# Substitutions in an antibody Fv modelled against a TetR family regulator

The target was a TetR family transcriptional regulator from Streptosporangiaceae, possibly a single domain of it.

Target sequence: MVEDHDPLAWLGALLMTAYEVLGKLMGRLPVPISLPIPEGPDGPDAVEAITRARAALRDQPMDDITRSMIDRMCLEWLTVLDLGAMVRLAGAEEWRLEAMSYGINRCFALAEVVGPRLEE

Starting Fv, with heavy and light chains each numbered sequentially: VH: EVQLQQSGPELVKPGASVKISCKTSGYTFTDYVIYWVKQSLGKSLEWIGGNYIEVDAITYKQFFKGKATLTVDKSSSTAYMELRSLTSEDSAVYYCARIDPLPPRTLVFWGQGTSVTVSS VL: DIVMTQSQKFMSTSVGDRVSVTCKSSQNVGLLLAWYQQKPGQSPKALIYSISNRLSGVPDHFTGSGSGTDFTLTISNVQSADLAEYFCQQGLSVPFTFGGGTKLEIK

Backbone model:
């Protein structure tokens, strides 16, 4: 059987797309937060960047509901990253890949709700 | 199996309102976004908005704010779209749709469509 | 909003031919490009997700390709059952936007 695609590779690419979307949302906060893009092995650590952003998010002058949705997006993103690490360590079990896809979909869904609220 | 069953065709007069139902089965209703799509005769598909049921939030395409109202009834696993102040430009087939977890961001499950005809 | 453009509204072909349906986006959409088939009187059916991955049950004579802003759906060995309209869709941001469609006519 010839595999035409690698599920972990394209889920990883989608996760990085979600990271970029999160960064755009963070830049539109009342007090903008910069979320640096990871660039190779010597680039910024995404986990550290999101952790710092979450700390800065707590003091934003905005409504609690929208702030908590952004924070949930951060947690969903970190959870998917950990699942991907477990796929590398323990193998590509179908339930892990499915869980990653659910988490990525939740990240995008949260962004779709938050984005319009930041424009108001 | 996932099914989206829409209400039947509507023939209505200008200025009236119509409420389209989308009854779902075969999955946990509150776990997924229900999207709504318009297709005018001979034209492409146009995204109207989404009901983000898990987080009790709604996002509309700007053009459809004030025209469409998205609601749900969680007890019957049914989504609704109401269109108000109808004109001939609202004559179209309207779809409800949902994603599958494993192709993220792609509309895999579609209702059969509801034809709305606005005539004087 | 991200504009999706399909420059050819109609394409005429014969059974057994190879056709290519093109789609251009107004900005980079990454991997978030899908193709849909719609037969007369039916709902759209997803064919391809993430540029090149076929959904289950989609014949292997449908092939997706491209990157960035330029995308192609290739139908090799066209069958009479392929008589349909084909739409591209970006899934990067809402509103999700679709190309204007390309109707494939079989001679």
């Amino acid at each position: 059987m010839v595999e035409d695609h690698d599920p972990l590779a394209w889920l990883g690419a989608l996760l990085m797309t979600a990271y970029e979307v999160l960064g755009k949302l963070m830049g539109r906060l009342p007090v903008p937060i910069s979320l640096p893009i990871p660039e190779g092995p010597d680039g910024p650590d995404a986990v550290e960047a999101i952790t710092r952003a979450r700390a800065a998010l707590r003091d934003q002058p905005m409504d609690d509901i929208t702030r908590s949705m952004i924070d949930r997006m951060c947690l969903e993103w970190l959870t998917v990253l950990d699942l991907g690490a477990m796929v590398r360590l323990a193998g590509a079990e179908e339930w892990r890949l499915e869980a990653m896809s659910y988490g990525i979909n939740r990240c995008f869904a949260l962004a779709e709700v938050v984005g319009p609220r930041l424009e108001e | 199996e996932v099914q989206l069953q829409q209400s039947g065709p509507e023939l209505v007069k200008p200025g009236a309102s119509v409420k389209i139902s989308c009854k779902t089965s075969g999955y946990t209703f509150t776990d997924y976004v229900i999207y709504w799509v318009k297709q005018s005769l001979g034209k492409s598909l146009e995204w109207i908005g989404g009901n983000y049921i898990e987080v009790d939030a709604i996002t509309y395409k700007q053009f459809f704010k004030g025209k469409a109202t998205l609601t749900v009834d969680k007890s019957s696993s049914t989504a609704y779209m109401e269109l108000r102040s109808l004109t001939s430009e609202d004559s179209a087939v309207y779809y409800c749709a949902r994603i599958d977890p494993l192709p993220p961001r792609t509309l895999v499950f579609w209702g059969q469509g509801t034809s709305v005809t606005v005539s004087s | 909003d991200i504009v999706m453009t399909q420059s050819q509204k109609f394409m005429s072909t014969s059974v057994g031919d190879r056709v290519s349906v093109t789609c251009k986006s107004s900005q980079n959409v990454g991997l978030l490009l899908a193709w849909y088939q719609q037969k007369p009187g039916q709902s759209p059916k997803a064919l391809i997700y993430s540029i090149s991955n076929r959904l289950s049950g989609v014949p292997d004579h449908f092939t997706g390709s491209g990157s960035g802003t330029d995308f192609t759906l290739t139908i090799s060995n066209v069958q009479s059952a392929d008589l349909a309209e084909y739409f591209c869709q970006q899934g990067l941001s809402v509103p999700f936007t679709f190309g204007g469609g390309t109707k494939l006519e079989i001679k």

All structures and substitution effects were inferred from computational modelling of the interface, not measured.

## Heavy p.Val33Met/light p.Leu31Trp

The mutant heavy p.Val33Met/light p.Leu31Trp came out behind the starting design in the prediction. In CDR-H1, Met33 rested against target Ala109, which valine had only grazed. In CDR-L1, Trp31 settled against target Trp10, whereas leucine had lightly brushed Trp10, Ala13 and Leu14. Heavy Pro101 also replaced heavy Ile99 in packing against target Asn105. These contacts did not explain the decline, and neither substitution was tested alone. The starting design remained the current lead.

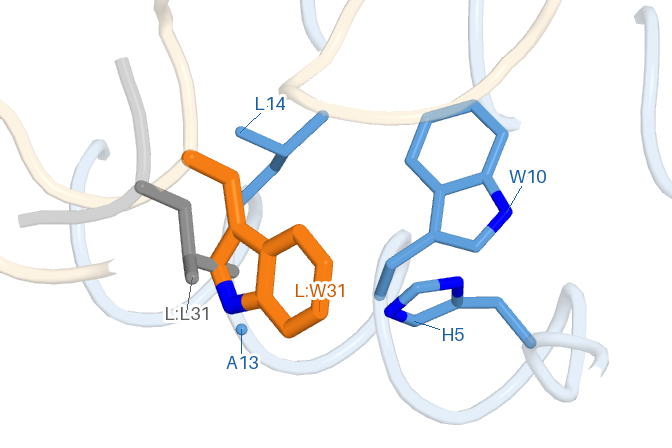
Light p.Leu31Trp is shown with the old side chain in gray, the new one in orange, and target His5, Trp10, Ala13 and Leu14 in blue. Each close-up shows one of several predicted models, with close polar atoms joined by dashes; the description keeps to bonds found in a majority of the models.

## Heavy p.Tyr52Ala

Predicted affinity decreased sharply with heavy p.Tyr52Ala. In the current lead, this CDR-H2 tyrosine lay against target Ala109, Glu112 and Val113 and hydrogen-bonded to Glu112. The mutant could not be placed reliably on the target, probably because a methyl group supplies neither the ring's surface nor its hydroxyl.

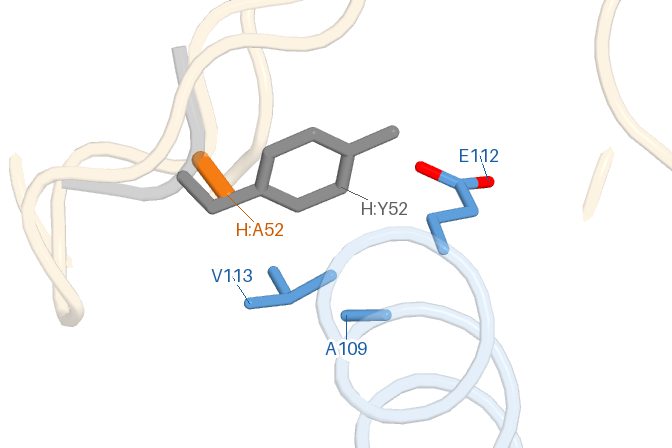
Heavy p.Tyr52Ala is shown with target Ala109, Glu112 and Val113.

## Heavy p.Arg105Tyr

The calculation strongly disfavored heavy p.Arg105Tyr. Arg105, in CDR-H3, had leaned on target Phe108 and formed a salt bridge with Glu112. No dependable complex emerged with tyrosine, which can stack against a ring but carries no positive charge to pair with the glutamate.

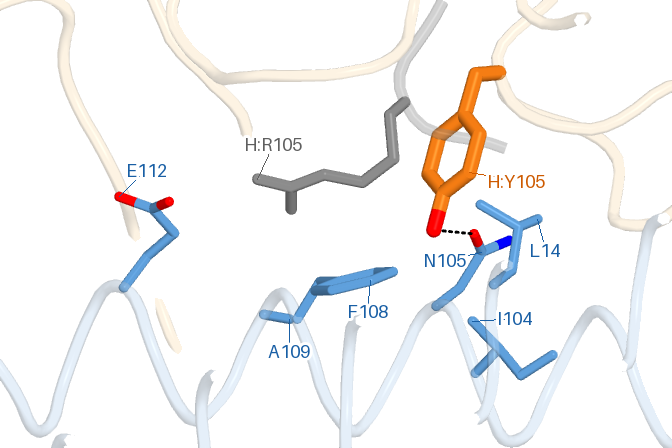
Heavy p.Arg105Tyr is shown with target Leu14, Ile104, Asn105, Phe108, Ala109 and Glu112.

## Heavy p.Tyr52Pro/p.Val55Ile

By the model, the heavy p.Tyr52Pro/p.Val55Ile mutant was far less likely to bind than the current lead. Its binding mode was uncertain. Proline removed the ring and hydroxyl that had engaged target Ala109, Glu112 and Val113, and may have strained CDR-H2. Val55 had only skimmed target Met69, Arg72, Leu110 and Val113. Given the alanine result, losing Tyr52 could have sufficed, leaving the effect of Ile55 unknown.

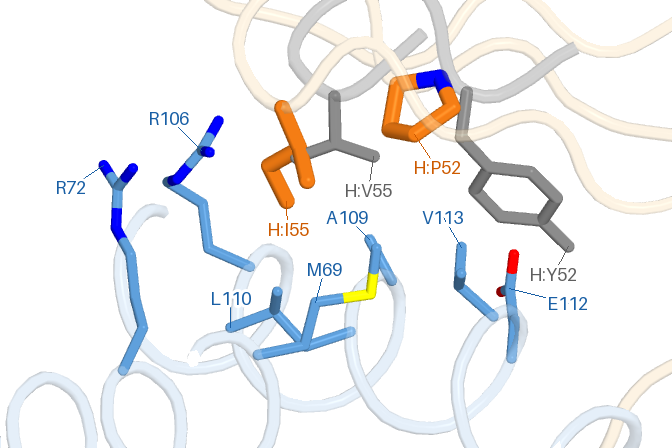
Heavy p.Tyr52Pro/p.Val55Ile is shown with target Met69, Arg72, Arg106, Ala109, Leu110, Glu112 and Val113.

## Heavy p.Tyr35Arg

Heavy p.Tyr35Arg was predicted to be very harmful. Tyr35, in CDR-H1, had hydrogen-bonded to target Glu112, and the mutant gave no trustworthy arrangement of the complex. Arginine might seem a natural partner for glutamate, but heavy Arg105 already filled that role. Another long, charged side chain may have fitted poorly where a rigid, neutral donor had served.

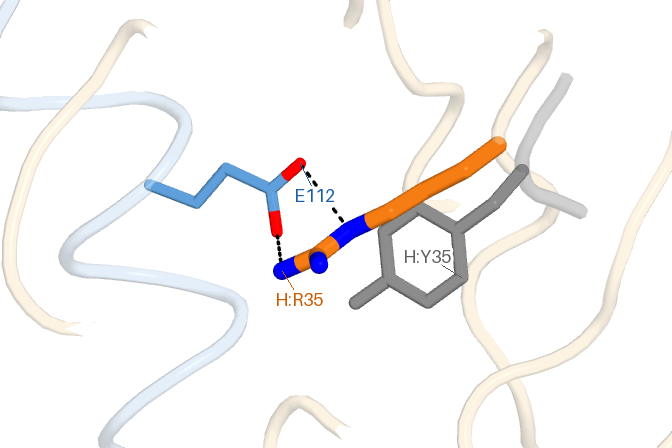
Heavy p.Tyr35Arg is shown with target Glu112.

## Heavy p.Leu102Ile/light p.Leu32Tyr

The mutant heavy p.Leu102Ile/light p.Leu32Tyr fell far behind the current lead in the prediction. Heavy Leu102, in CDR-H3, had touched target Ser101, while light Leu32, in CDR-L1, had nestled against Leu14 and Phe108. The model found no convincing placement for the mutant. Tyrosine may have crowded that hydrophobic patch, or β-branched isoleucine may have disturbed CDR-H3; the two effects could not be separated.

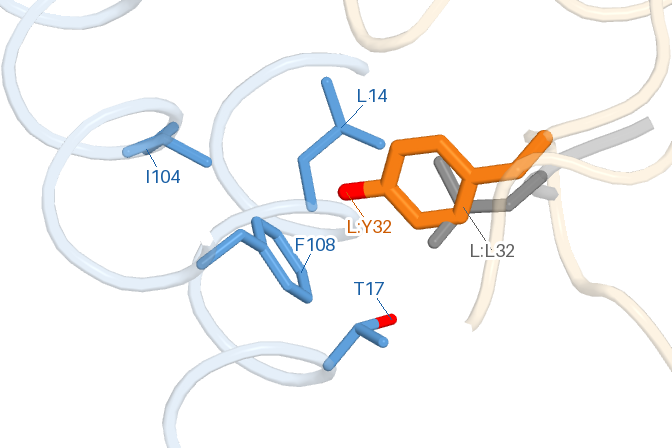
Light p.Leu32Tyr is shown with target Leu14, Thr17, Ile104 and Phe108.

## Heavy p.Leu102Asn

Predicted affinity increased greatly with heavy p.Leu102Asn, and this mutant became the current lead. Asparagine kept leucine's contact with target Ser101. Elsewhere, heavy Val55 gained packing against target Met69, heavy Thr59 against Pro116, and heavy Pro101 against Asn105. A small polar side chain plausibly suited the surroundings of target Ser101 and Glu98 better than a hydrophobic one, and the scattered gains suggested that the Fv had seated more closely.

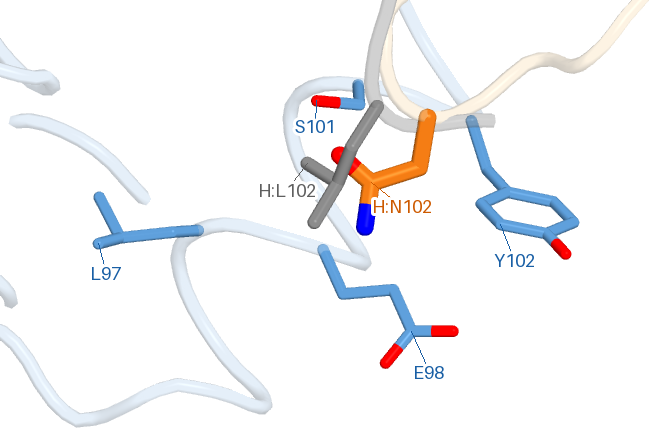
Heavy p.Leu102Asn is shown with target Leu97, Glu98, Ser101 and Tyr102.

## Heavy p.Pro103Tyr

The calculation favored heavy p.Pro103Tyr, which was carried forward alongside Asn102. Neither proline nor tyrosine made a persistent target contact from this CDR-H3 position. Heavy Asn102 lost its contact with target Ser101, and light Leu31 lost one with Ala13. The contacts therefore did not account for the gain, although removing a proline may have relaxed the loop.

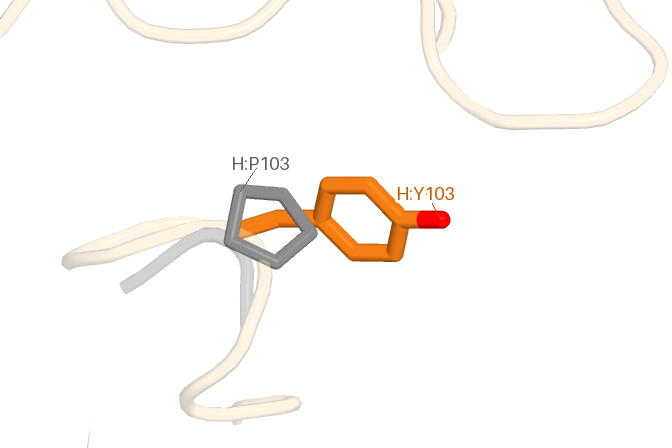
Heavy p.Pro103Tyr is shown with no target residue near enough to draw.

## Heavy p.Ile99Asn

With heavy p.Ile99Asn, the Fv was much less likely to bind, by the model. In the current lead, this CDR-H3 isoleucine made only glancing contact with target Asn105; asparagine hydrogen-bonded to it. Heavy Pro104 gained contact with target Phe108, and heavy Arg105 added a hydrogen bond to the Phe108 backbone and packing against Glu112. Light Leu32, however, parted from target Leu14. The added contacts did not translate into a better prediction, perhaps because isoleucine had supported the loop from within.

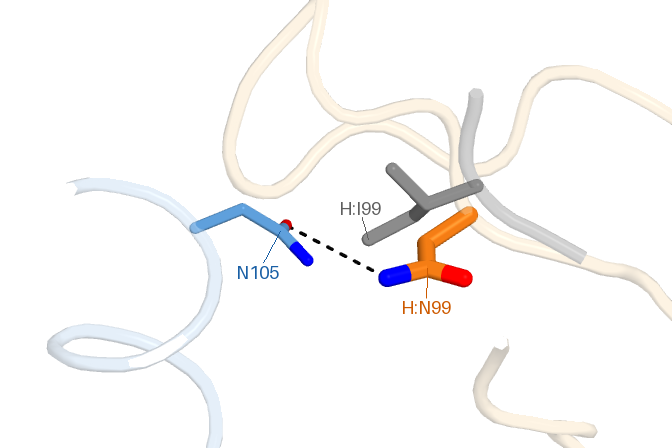
Heavy p.Ile99Asn is shown with target Asn105.

## Heavy p.Arg105Tyr/light p.Ser52Arg

The mutant heavy p.Arg105Tyr/light p.Ser52Arg came out far behind the current lead in the prediction. Its position on the target was unresolved. Heavy Arg105 had still provided the Phe108 contact and the Glu112 salt bridge, while light Ser52, in CDR-L2, had been at the fringe of target Asp4. An arginine near that aspartate did not rescue the design, but its own effect was unclear because heavy p.Arg105Tyr alone had already been strongly disfavored.

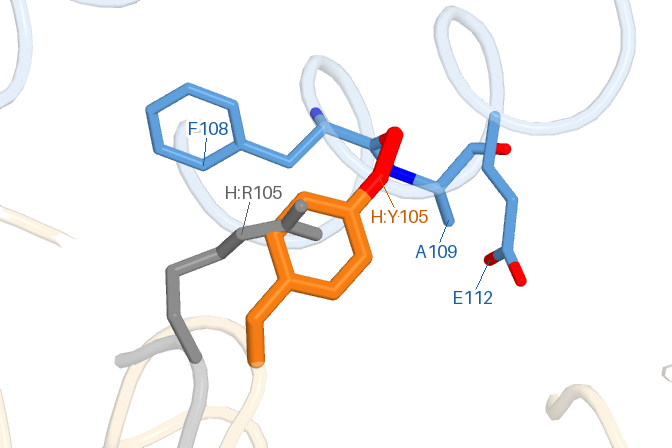
Heavy p.Arg105Tyr is shown with target Phe108, Ala109 and Glu112.

## Heavy p.Pro104Ile/light p.Asn53Tyr

Heavy p.Pro104Ile/light p.Asn53Tyr was predicted to be helpful, and both substitutions joined the current lead. In CDR-H3, proline had contacted target Leu14, whereas isoleucine reached Trp10, Leu14 and Ser101. In CDR-L2, asparagine had scarcely met target Trp10, whereas tyrosine lay against both His5 and Trp10. New hydrogen bonds linked light Ser50 to target Trp10 and the heavy Pro101 backbone to target Asn105, and light Leu31 met target Leu14. Fuller coverage of the hydrophobic Trp10 and Leu14 patch was a likely reason, though neither substitution could be credited alone.

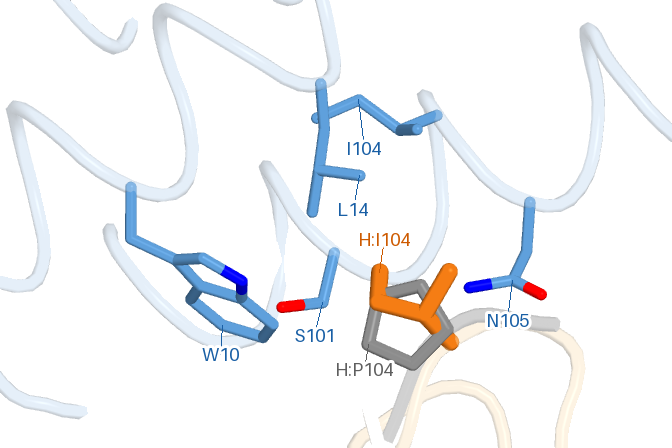
Heavy p.Pro104Ile is shown with target Trp10, Leu14, Ser101, Ile104 and Asn105.

## Light p.Tyr49Ile

Light p.Tyr49Ile caused a large decrease in predicted affinity. Both residues contacted target Trp10 from this framework position. However, packing was lost between heavy Ile104 and target Trp10, heavy Pro101 and target Asn105, and heavy Thr59 and target Pro116. Heavy Ile104 newly touched the target's own Ile104. The flat aromatic ring may have held Trp10 and the neighboring CDR-H3 in a way that a branched side chain could not.

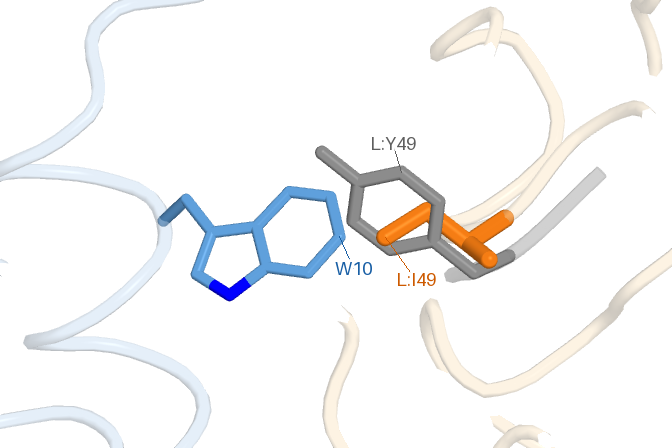
Light p.Tyr49Ile is shown with target Trp10.

## Heavy p.Pro101Gly

The calculation disfavored heavy p.Pro101Gly. This CDR-H3 proline had rested against target Tyr102 and Asn105, with its backbone hydrogen-bonded to Asn105. Glycine kept that bond and added a backbone bond to target Ser101, but gave up the packing. Heavy Ile104 met target Ile104, while light Phe96 lost contact with target Glu112. The proline ring's surface and rigidity were probably worth more than the added bond.

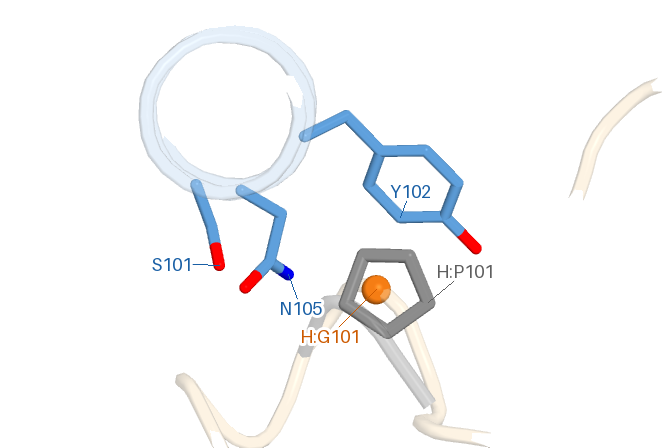
Heavy p.Pro101Gly is shown with target Ser101, Tyr102 and Asn105.

## Heavy p.Tyr52Leu

Predicted affinity decreased with heavy p.Tyr52Leu, and the current lead was retained. Leucine kept the contact with target Val113 but lost those with Ala109 and Glu112, including the hydrogen bond. Also lost were the heavy Pro101 backbone bond to target Asn105 and the contacts of heavy Asn102 with target Glu98 and light Phe96 with target Glu112. Heavy Ile104 again met target Ile104. The decline was milder than in the alanine and proline mutants, albeit from a different lead, suggesting that hydrophobic bulk replaced only part of tyrosine's role.

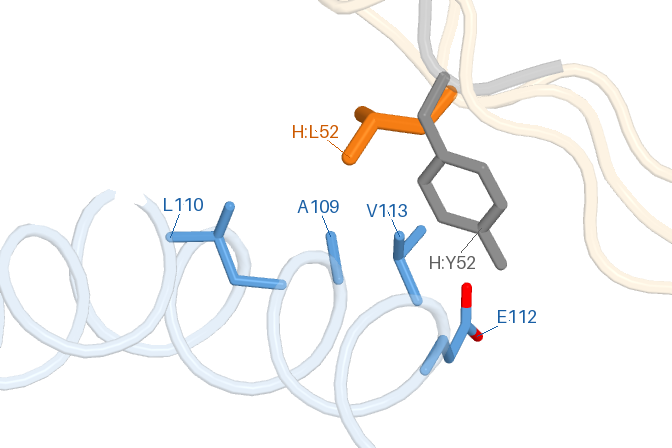
Heavy p.Tyr52Leu is shown with target Ala109, Leu110, Glu112 and Val113.

## Best design

The best design carried heavy p.Leu102Asn/p.Pro103Tyr/p.Pro104Ile and light p.Asn53Tyr. It came out far ahead of the starting Fv in the prediction, with a confidently modelled interface.

Final sequence: VH: EVQLQQSGPELVKPGASVKISCKTSGYTFTDYVIYWVKQSLGKSLEWIGGNYIEVDAITYKQFFKGKATLTVDKSSSTAYMELRSLTSEDSAVYYCARIDPNYIRTLVFWGQGTSVTVSS VL: DIVMTQSQKFMSTSVGDRVSVTCKSSQNVGLLLAWYQQKPGQSPKALIYSISYRLSGVPDHFTGSGSGTDFTLTISNVQSADLAEYFCQQGLSVPFTFGGGTKLEIK

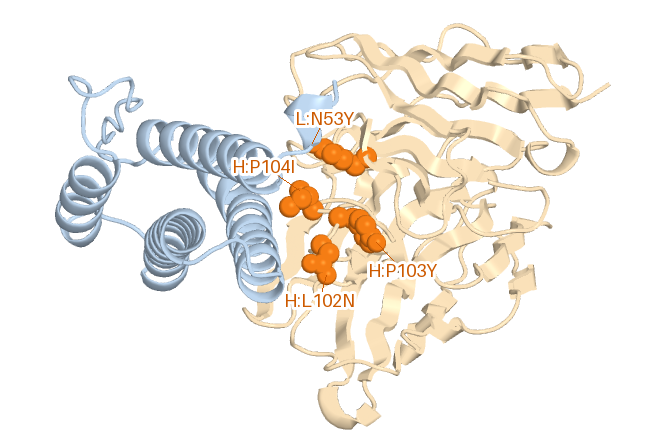
The final complex is shown with the target in pale blue, the binder in pale orange, and side chains that differ from the start as orange spheres.

## What the predictions favor against this target

The predictions favored surrounding target Glu112 with neutral hydroxyl donors at heavy Tyr35 and Tyr52 and a positive charge at heavy Arg105. Tyr52 also covered target Ala109 and Val113, and Arg105 covered Phe108. Every mutant that altered one of these positions was disfavored.

Target Trp10 and Leu14 suited aromatic and aliphatic partners: light Tyr49 and Tyr53 against Trp10, light Leu31 and Leu32 against Leu14, and heavy Ile104 spanning both. Tyr53 and Ile104 were supported only as a pair.

Near target Glu98, Ser101, Tyr102 and Asn105, the model preferred a rigid proline at heavy 101 and a small polar asparagine at heavy 102. Tyrosine was preferred to proline at heavy 103 without lasting target contact. The heavy Tyr32 hydrogen bond to target Tyr102 and the heavy Glu54 salt bridge with target Arg72 persisted but were not tested.

The predictions argued against removing Glu112's partners, exchanging the light Tyr49 ring for a branched side chain, and trading heavy Ile99 or Pro101 for an extra hydrogen bond.